Biochemist: The target is a papain-like cysteine peptidase from Mesorhizobium: MPMLTYQQIVCLGPNCRPKRQIQHHFGQRISRRHVFDWQITPFETVLEYLRRDFRGLFERSDLEFRRGIVRNVRFQTEHQHEFPTDLTPERLDVLYSKARYLHDHWCAATIDALDNTLSTLFVVGVPMPEHIAGQLSNEIAKRCSHKPYLLLDGPEGDYPIGGDTWAGNPKSWAEHLSGFTIEPLSAVASES

The starting minibinder is: MEIIEIEALNMTVDDIEIEGFEIKRKKDTVNIRLQYRDAKGRKLYKNANIPKKAFEKFRSASKEELLRILLGLPLSPDEAEEVEKR

In silico complex, binder last:
């Protein structure tokens, strides 16, 4: 029988869309925050996070502030939610320590999600290119082979093309997530 | 030494399209990775890591039987008949 119930759900980028949609579909209380949830992280950089054990991806020397957005120019990430919209370049140095602490905290939560024994549904926000899908599948297998997991590719047809909403189409996502249940403290009472 | 068996499969099992199947033998385990589209057309990547001794009980299994076990599907009528002999 296919396993349709998972104890946790983890987003693997590349944008904030999958986190918004799983919160809408499954409810906010069942979702821990992970490092990819509220940042823009190209799939190539998701691979770098995994390969580098989540280290070295948020160094001050890699960060630039431009037009209200902190960007990592080395890894092509964007950090729109973690800094005030009125940030100035001078204030980036002051705020970096707190932002680094939070980023490290979310990395630790993500590492815990990969390393723990909880069955895991991994989701991504857009369809992965074939070479990315293969590499990401390999990296997840290296870290999570001790537990049941499933990697769900992004929904086709909800792929944003120039100016589409960042949140995605709720109807498409409800259909895409249909049949899955997230039960953090396994309510196996239905199966006694 | 790891041995990698990679197949591009064009199989369908109960409306599930198997797109890739890989067996990688490690020191004490066998890693099996499955790429497929389910009946709703969603692309999925599943992983199983099986102790080598447990894998031996699948040596006589047909490819379809192994896939059904990995996907958690009911066995085919022929396979169900064999299981009933246990």
């Amino acid at each position: 029988m296919p396993m349709l119930t998972y104890q946790q759900i983890v987003c693997l980028g590349p944008n904030c869309r999958p986190k918004r949609q799983i919160q809408h579909h499954f409810g906010q209380r069942i979702s821990r925050r992970h490092v990819f949830d509220w940042q823009i992280t190209p799939f190539e950089t998701v691979l770098e996070y995994l390969r580098r054990d989540f280290r070295g991806l948020f160094e001050r020397s890699d960060l630039e502030f431009r037009r209200g957005i902190v960007r990592n120019v080395r890894f092509q990430t964007e950090h729109q939610h973690e800094f005030p919209t009125d940030l100035t370049p001078e204030r980036l140095d002051v705020l970096y320590s707190k932002a680094r602490y939070l980023h490290d905290h979310w990395c630790a939560a993500t590492i815990d999600a990969l390393d723990n024994t909880l069955s895991t549904l991994f989701v991504v926000g857009v369809p992965m290119p074939e070479h990315i899908a293969g590499q990401l599948s390999n990296e997840i297998a290296k870290r999570c082979s001790h537990k049941p997991y499933l990697l769900l590719d992004g929904p086709e047809g909800d792929y944003p093309i120039g100016g589409d909403t960042w949140a995605g189409n709720p109807k498409s996502w409800a259909e895409h997530l249909s049949g899955f249940t997230i039960e953090p403290l396994s309510a196996v009472a239905s199966e006694s | 030494m790891e041995i990698i068996e990679i197949e591009a499969l064009n199989m369908t099992v109960d409306d599930i399209e198997i797109e890739g199947f890989e067996i990688k033998r490690k020191k004490d385990t066998v890693n099996i990775r499955l790429q497929y589209r389910d009946a709703k057309g969603r692309k999925l990547y599943k992983n199983a890591n099986i102790p080598k001794k447990a894998f031996e009980k699948f040596r006589s299994a047909s490819k379809e039987e192994l896939l059904r076990i990995l996907l958690g599907l009911p066995l085919s009528p022929d396979e169900a008949e064999e299981v009933e002999k246990r």

All structures and effects on binding here are computed rather than measured.

The first design makes the binder swaps L34->M, K43->R and K53->S. Only K43, on the third strand, has a steady contact, pairing backbones with target D153. How is recognition affected?

Structural biologist: Predicted recognition improves, so this becomes the parent sequence. R43 keeps the pairing and adds a salt bridge to target E130, while binder N47 gains a hydrogen bond to target S145's backbone. M34 and S53 make no lasting contact. Arginine's longer reach plausibly helps, though no swap is isolated.

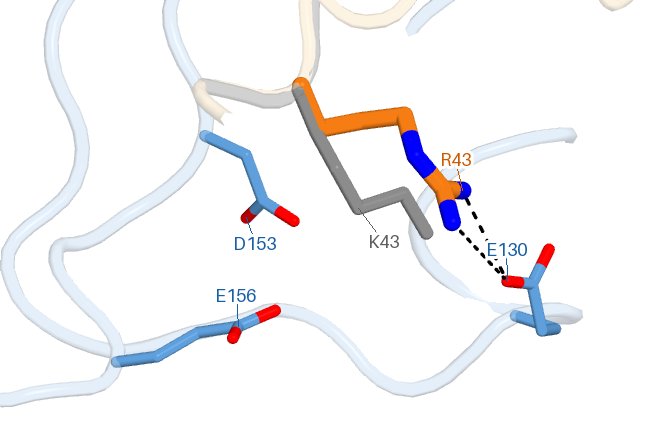
K43->R with target E130, D153 and E156, showing the old side chain in gray, the new in orange and target residues in blue. The close-ups each come from a single predicted structure, whose polar contacts are dashed; only those that persist from model to model count as bonds in the text.

Biochemist: Binder R42 lies against target L152, H176 and F180, Y45 against A133, S137 and L151, K46 against L150, and N47 against Y149. Would R42->E, Y45->F, K46->Q and N47->L be a step backward?

Structural biologist: Yes, predicted binding worsens greatly, and the binder has no reliable placement. Losing the hydrogen bonds from R42 and N47 to the target's backbone may contribute.

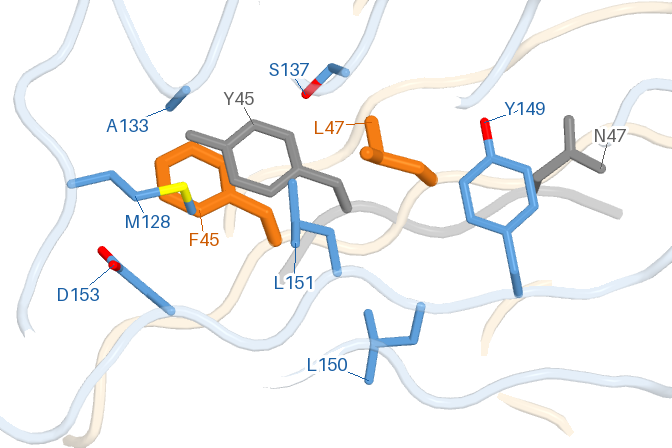
Y45->F and N47->L with target A133, S137, Y149 and L151.

Biochemist: Binder R33 hydrogen-bonds to target S137 and N138 and touches A141, while binder Y36 and K46 meet target L150. Does combining R33->K, Y36->W and K46->L enhance binding?

Structural biologist: No, it sharply reduces predicted binding. K33 only grazes target N138, W36 stays on L150, and L46 shifts to target M3. Lysine may be a poor substitute for arginine's broad hydrogen-bonding head.

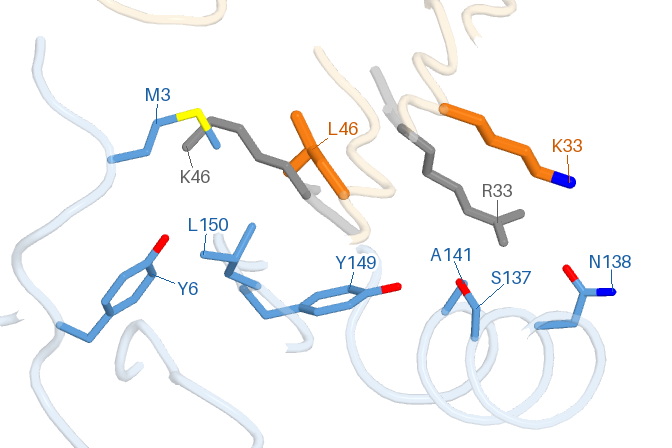
R33->K and K46->L with target M3, S137, N138 and L150.

Biochemist: Binder K26 brushes target S145, whose backbone bonds to binder N49. What happens to recognition with K26->A and N49->Q, plus R33->K and K46->R?

Structural biologist: Modelled recognition suffers badly. A26 and Q49 lose contact, K33 bonds only to target N138, and R46 stays on target L150. Binder N47 also loses its hydrogen bonds to the target's backbone, suggesting that this end of the strand loosens.

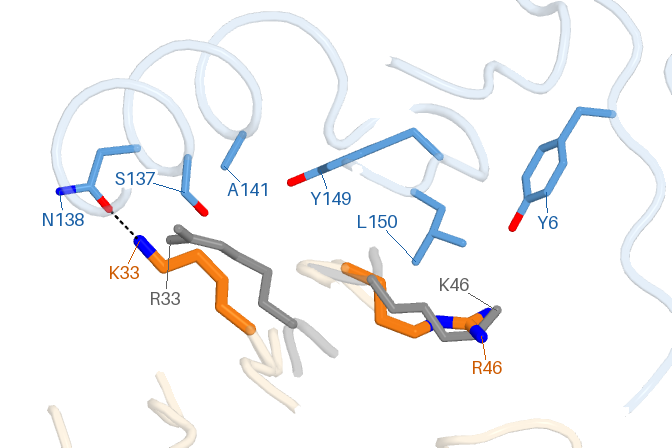
R33->K and K46->R with target S137, N138 and L150.

Biochemist: Would K26->R, beside target S145, and R33->Y, beside target S137 and N138, set the binder back?

Structural biologist: Yes, predicted binding is far worse. R26 has no steady partner, and Y33 rests on target S137 without arginine's hydrogen bonds. That loss, along with binder R43's salt bridge, may explain the drop.

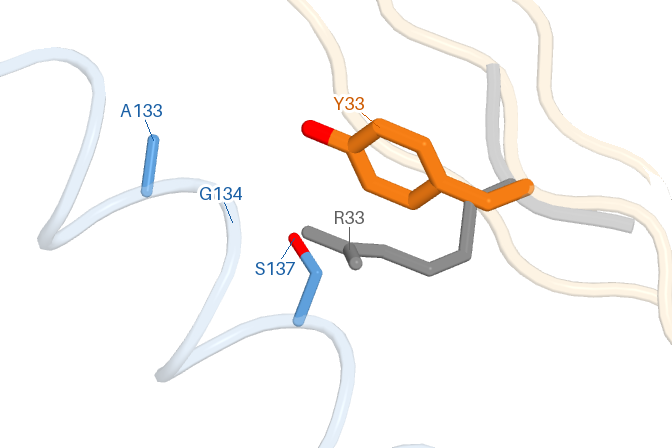
R33->Y with target A133, G134 and S137, the old binder overlaid on the new pose.

Biochemist: Binder G72 has no steady contact. Does G72->E enhance binding when combined with R33->L, R42->N and Y45->M at those interface positions?

Structural biologist: No, expected binding falls steeply, with no dependable pose to inspect. Removing both arginines may release anchors at separate parts of the site.

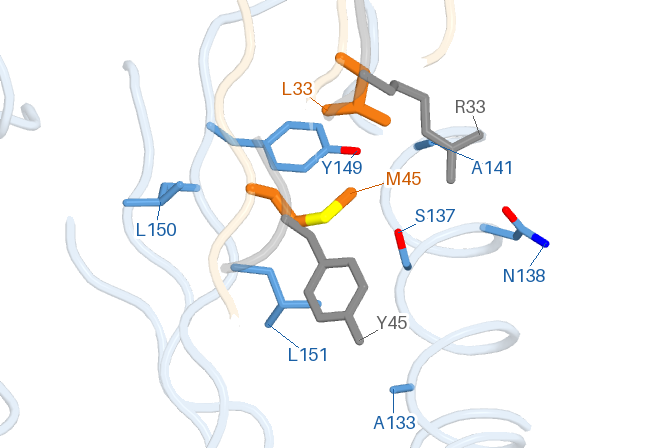
Y45->M and R33->L overlaid on the earlier design's pose, with target S137, N138 and L151.

Biochemist: Binder L44 sits against target L150 and L152. How does recognition respond to L44->F together with R33->K, R42->Q and N47->L, which all replace hydrogen-bonding residues?

Structural biologist: It is predicted to suffer severely, and the binder's position is uncertain. Lost hydrogen bonds or the bulkier ring could be responsible.

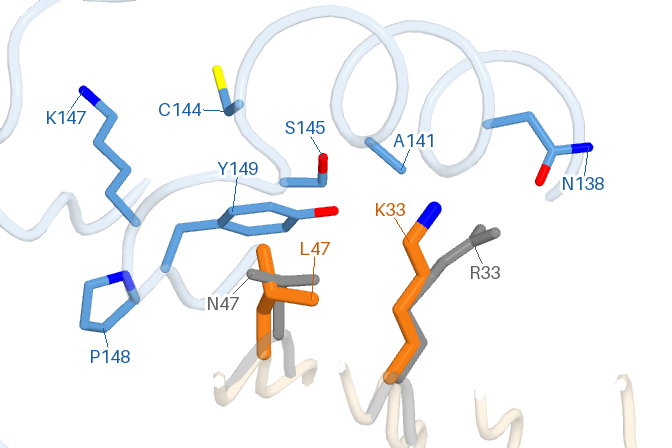
N47->L and R33->K overlaid on the earlier design's pose, with target N138, S145 and Y149.

Biochemist: Binder K26 and N31 skim target S145, Y36 touches L150, and R42 bonds to the backbone of target H176 and S178. Would K26->H, N31->R, Y36->F and R42->H be a step backward?

Structural biologist: Yes, a large one in the predictions, with no convincing complex. Histidine is probably too short to reproduce R42's bonds, although the other swaps may share the blame.

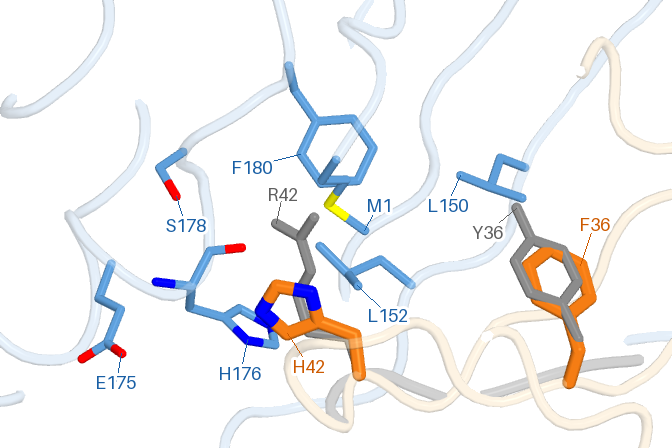
R42->H and Y36->F with target L150, H176, S178 and F180.

Biochemist: Binder N47 bonds to the backbone of target S145, K147 and Y149. Does N47->S enhance binding alongside K26->E, R33->I and G72->T?

Structural biologist: No, computed binding is much reduced. S47 bonds only to target Y149, I33 leans on N138, T72 brushes M1, and E26 has no steady partner. Binder R43's salt bridge also goes. New packing elsewhere apparently cannot make up for the missing polar contacts.

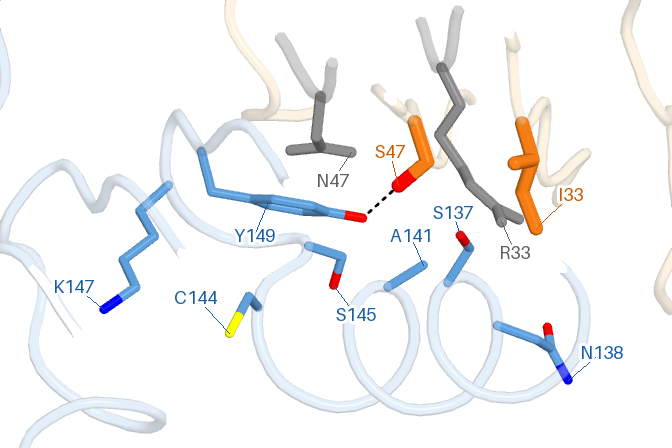
N47->S and R33->I with target N138, S145, K147 and Y149.

Biochemist: Binder E82 has no steady contact, unlike R33 with its bonds to target S137 and N138. What do R33->L and E82->K do to recognition?

Structural biologist: Predicted recognition suffers. L33 touches target S137, and K82 stays unengaged. Binder R43 loses its salt bridge, and binder N47 its bonds to target S145 and K147. Leucine's nonpolar side chain is the likelier cause.

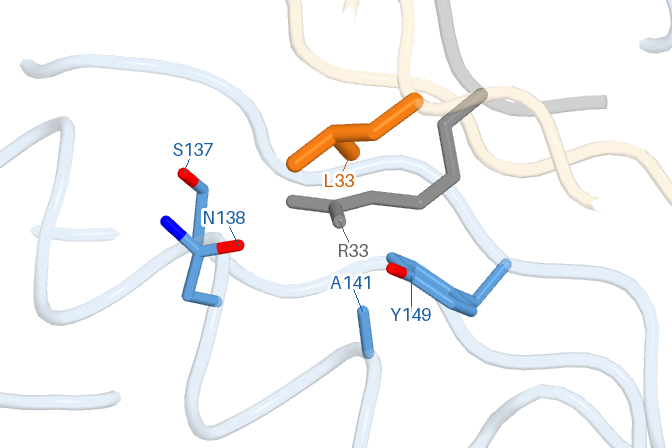
R33->L with target S137, N138, A141 and Y149.

Biochemist: Binder K46 rests on target L150, while binder P77 has no lasting contact. Would K46->I with P77->R be a setback?

Structural biologist: Yes, modelled binding worsens greatly. I46 touches target P2 and L150, but binder R33 and Y45 lose target S137, and R33 also loses A141. The binder may sit differently, though the local contacts don't explain so large a drop.

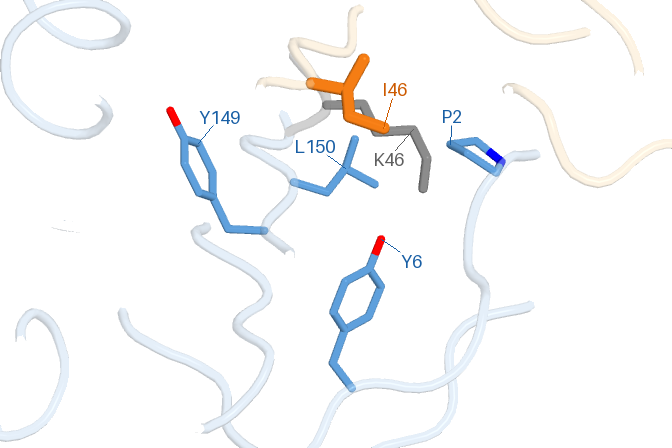
K46->I with target P2, Y6, Y149 and L150.

Biochemist: Binder R42, L44, Y45 and K46 cover the target strand from L150 to L152. Does the design with R42->M, L44->F, Y45->F and K46->L enhance binding?

Structural biologist: No, predicted binding drops heavily, and no trustworthy arrangement emerges. Extra hydrophobicity seems unable to replace the original shapes and hydrogen bonds.

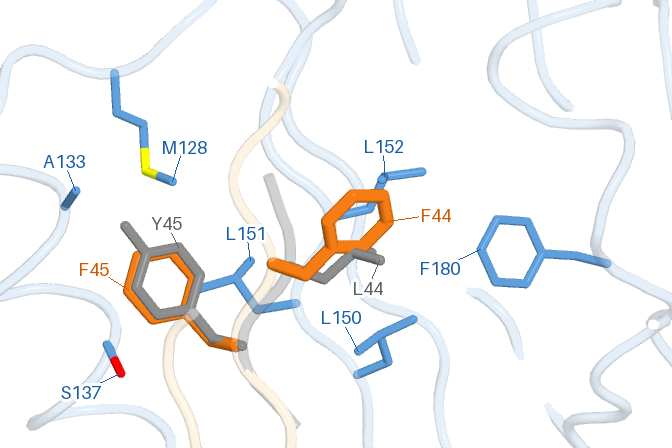
Y45->F and L44->F with target S137, L150, L151 and L152.

Biochemist: Binder N49 bonds to target S145's backbone. How does recognition fare with N49->P plus P77->R, away from the contacts?

Structural biologist: It is predicted to improve, and both swaps enter the parent sequence. P49 trades the hydrogen bond for packing against target H146, K147 and P148, while R77 makes no steady contact. Proline's rigid ring may fit this target loop, although it is not tested alone.

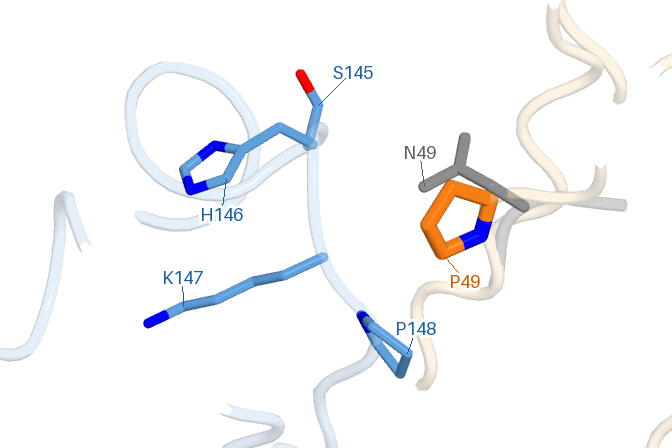
N49->P with target S145, H146, K147 and P148.

Biochemist: Binder K40 forms a salt bridge with target E175 and bonds to S178, and K46 touches target L150. Binder D78 and A80 have no steady partners. Would K40->L, K46->I, D78->K and A80->V be a step backward?

Structural biologist: No, a predicted step forward, and all four join the parent sequence. L40 only grazes its old partners, I46 keeps target L150, and K78 and V80 remain unengaged. Binder L71 gains target L4, while binder R33 loses its bond to S137. Hydrophobic packing may offset the polar losses, but the contacts don't settle it. Since K46->I also appears in a much poorer design, its effect may depend on context.

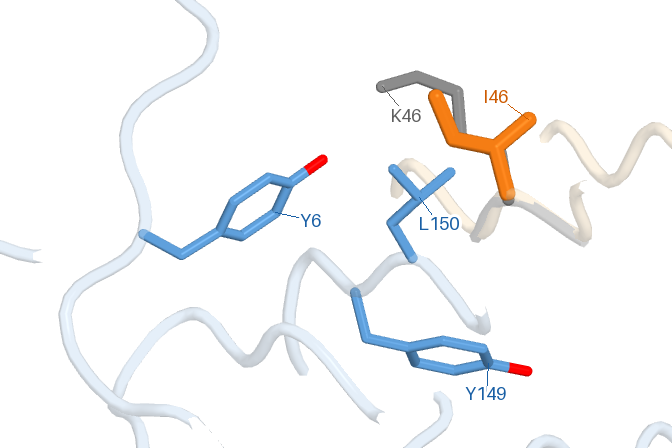
K46->I with target Y6, Y149 and L150.

Biochemist: Binder K26 now bonds to target S145, Y45 touches S137 and L151, I46 touches L150, and N47 holds the target's backbone. Does combining K26->L, Y45->M, I46->F and N47->Y enhance binding?

Structural biologist: No, it reduces expected binding. Strand pairing survives and F46 keeps target L150, but L26 loses target S145, M45 loses S137, and Y47 loses K147. Binder N31's bond to target S145 and L71's contact with target L4 also go. A looser hold on the target loop may contribute.

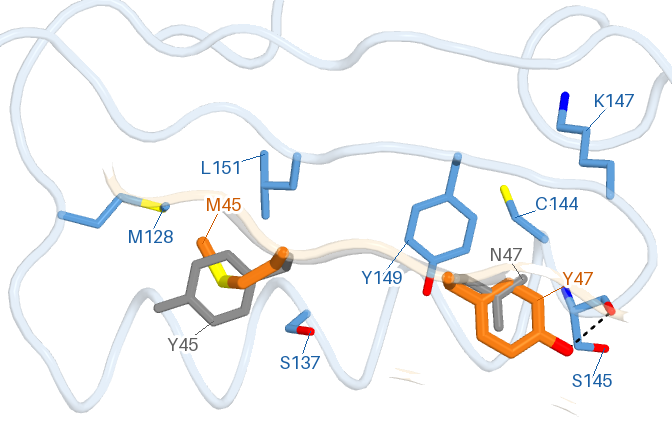
N47->Y and Y45->M with target S137, S145, Y149 and L151.

Biochemist: Binder N31 bonds to target S145's backbone, and binder A61 has no steady contact. How do N31->S and A61->Y affect recognition?

Structural biologist: Computed recognition suffers. S31 hardly reaches target S145, and Y61 finds no partner. Serine is probably too short to keep the bond.

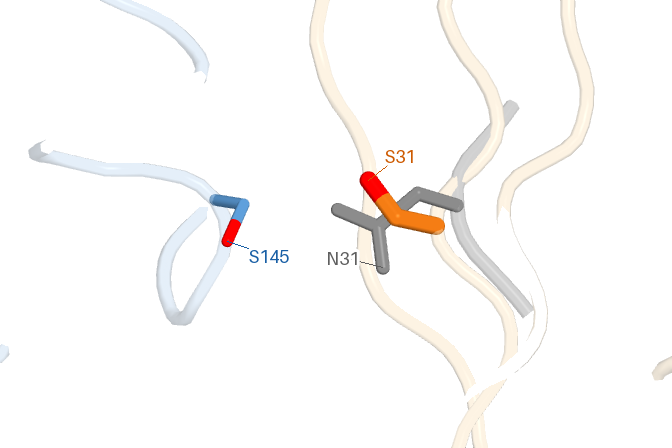
N31->S with target S145.

Biochemist: Binder T29, Q35 and I69 make no steady target contacts. Would T29->F, Q35->K and I69->T be a step backward?

Structural biologist: Yes, predicted binding worsens, even though F29 lies against target S145 and H146 and K35 forms a salt bridge with target E130. Binder L71 loses target L4, perhaps because T69 unsettles their shared helix, but the contacts give no clear explanation.

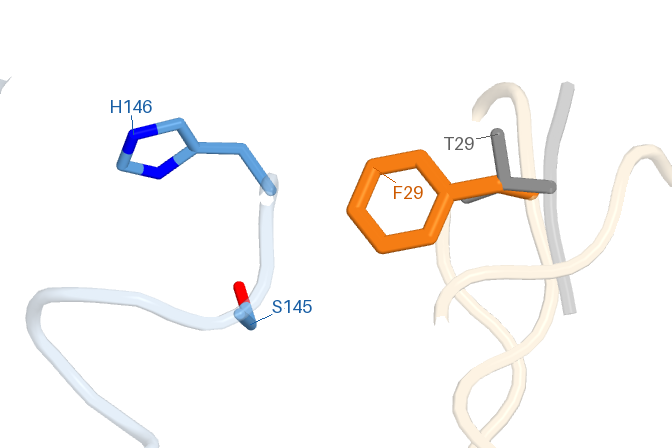
T29->F with target S145 and H146.

Biochemist: Which design comes out best overall?

Structural biologist: The one carrying L34->M, K40->L, K43->R, K46->I, N49->P, K53->S, P77->R, D78->K and A80->V. It is predicted to bind far better than the start, with a confidently modelled interface. Its sequence is: MEIIEIEALNMTVDDIEIEGFEIKRKKDTVNIRMQYRDALGRRLYINAPIPKSAFEKFRSASKEELLRILLGLPLSRKEVEEVEKR

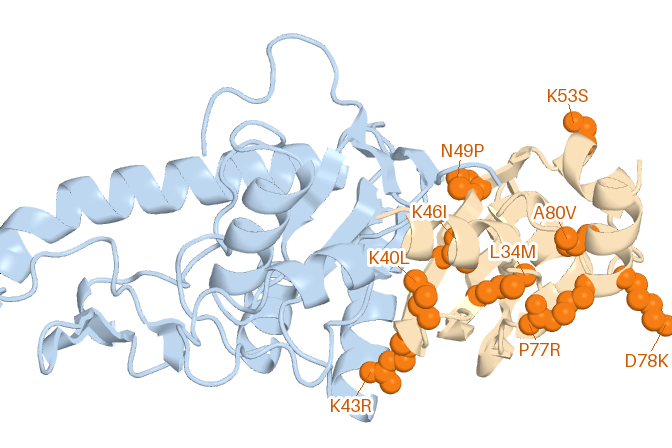
The whole final complex, with the target pale blue, the binder pale orange and side chains that differ from the start as orange spheres.

Biochemist: What does this target want from a binder?

Structural biologist: The predictions favor a binder strand whose positions 43, 45 and 47 pair backbones with target D153, L151 and Y149. Along it, they favor arginine at 42 to reach the backbone of target H176 and S178, and arginine at 43 for the acidic E130 and D153. Binder L44 and I46 cover the target's leucines, Y45 meets target S137 and L151, and L71 adds target L4. At the target loop from S145 to P148, they favor hydrogen bonding from binder K26, N31 and N47, with proline packing at 49.

They argue against replacing binder R33, which bonds to target N138, or R42, Y45 or N47. Every design doing so fares worse, although always with other swaps present. They also discourage trading those residues' hydrogen bonds for hydrophobic bulk, or assuming that an added contact means a better binder.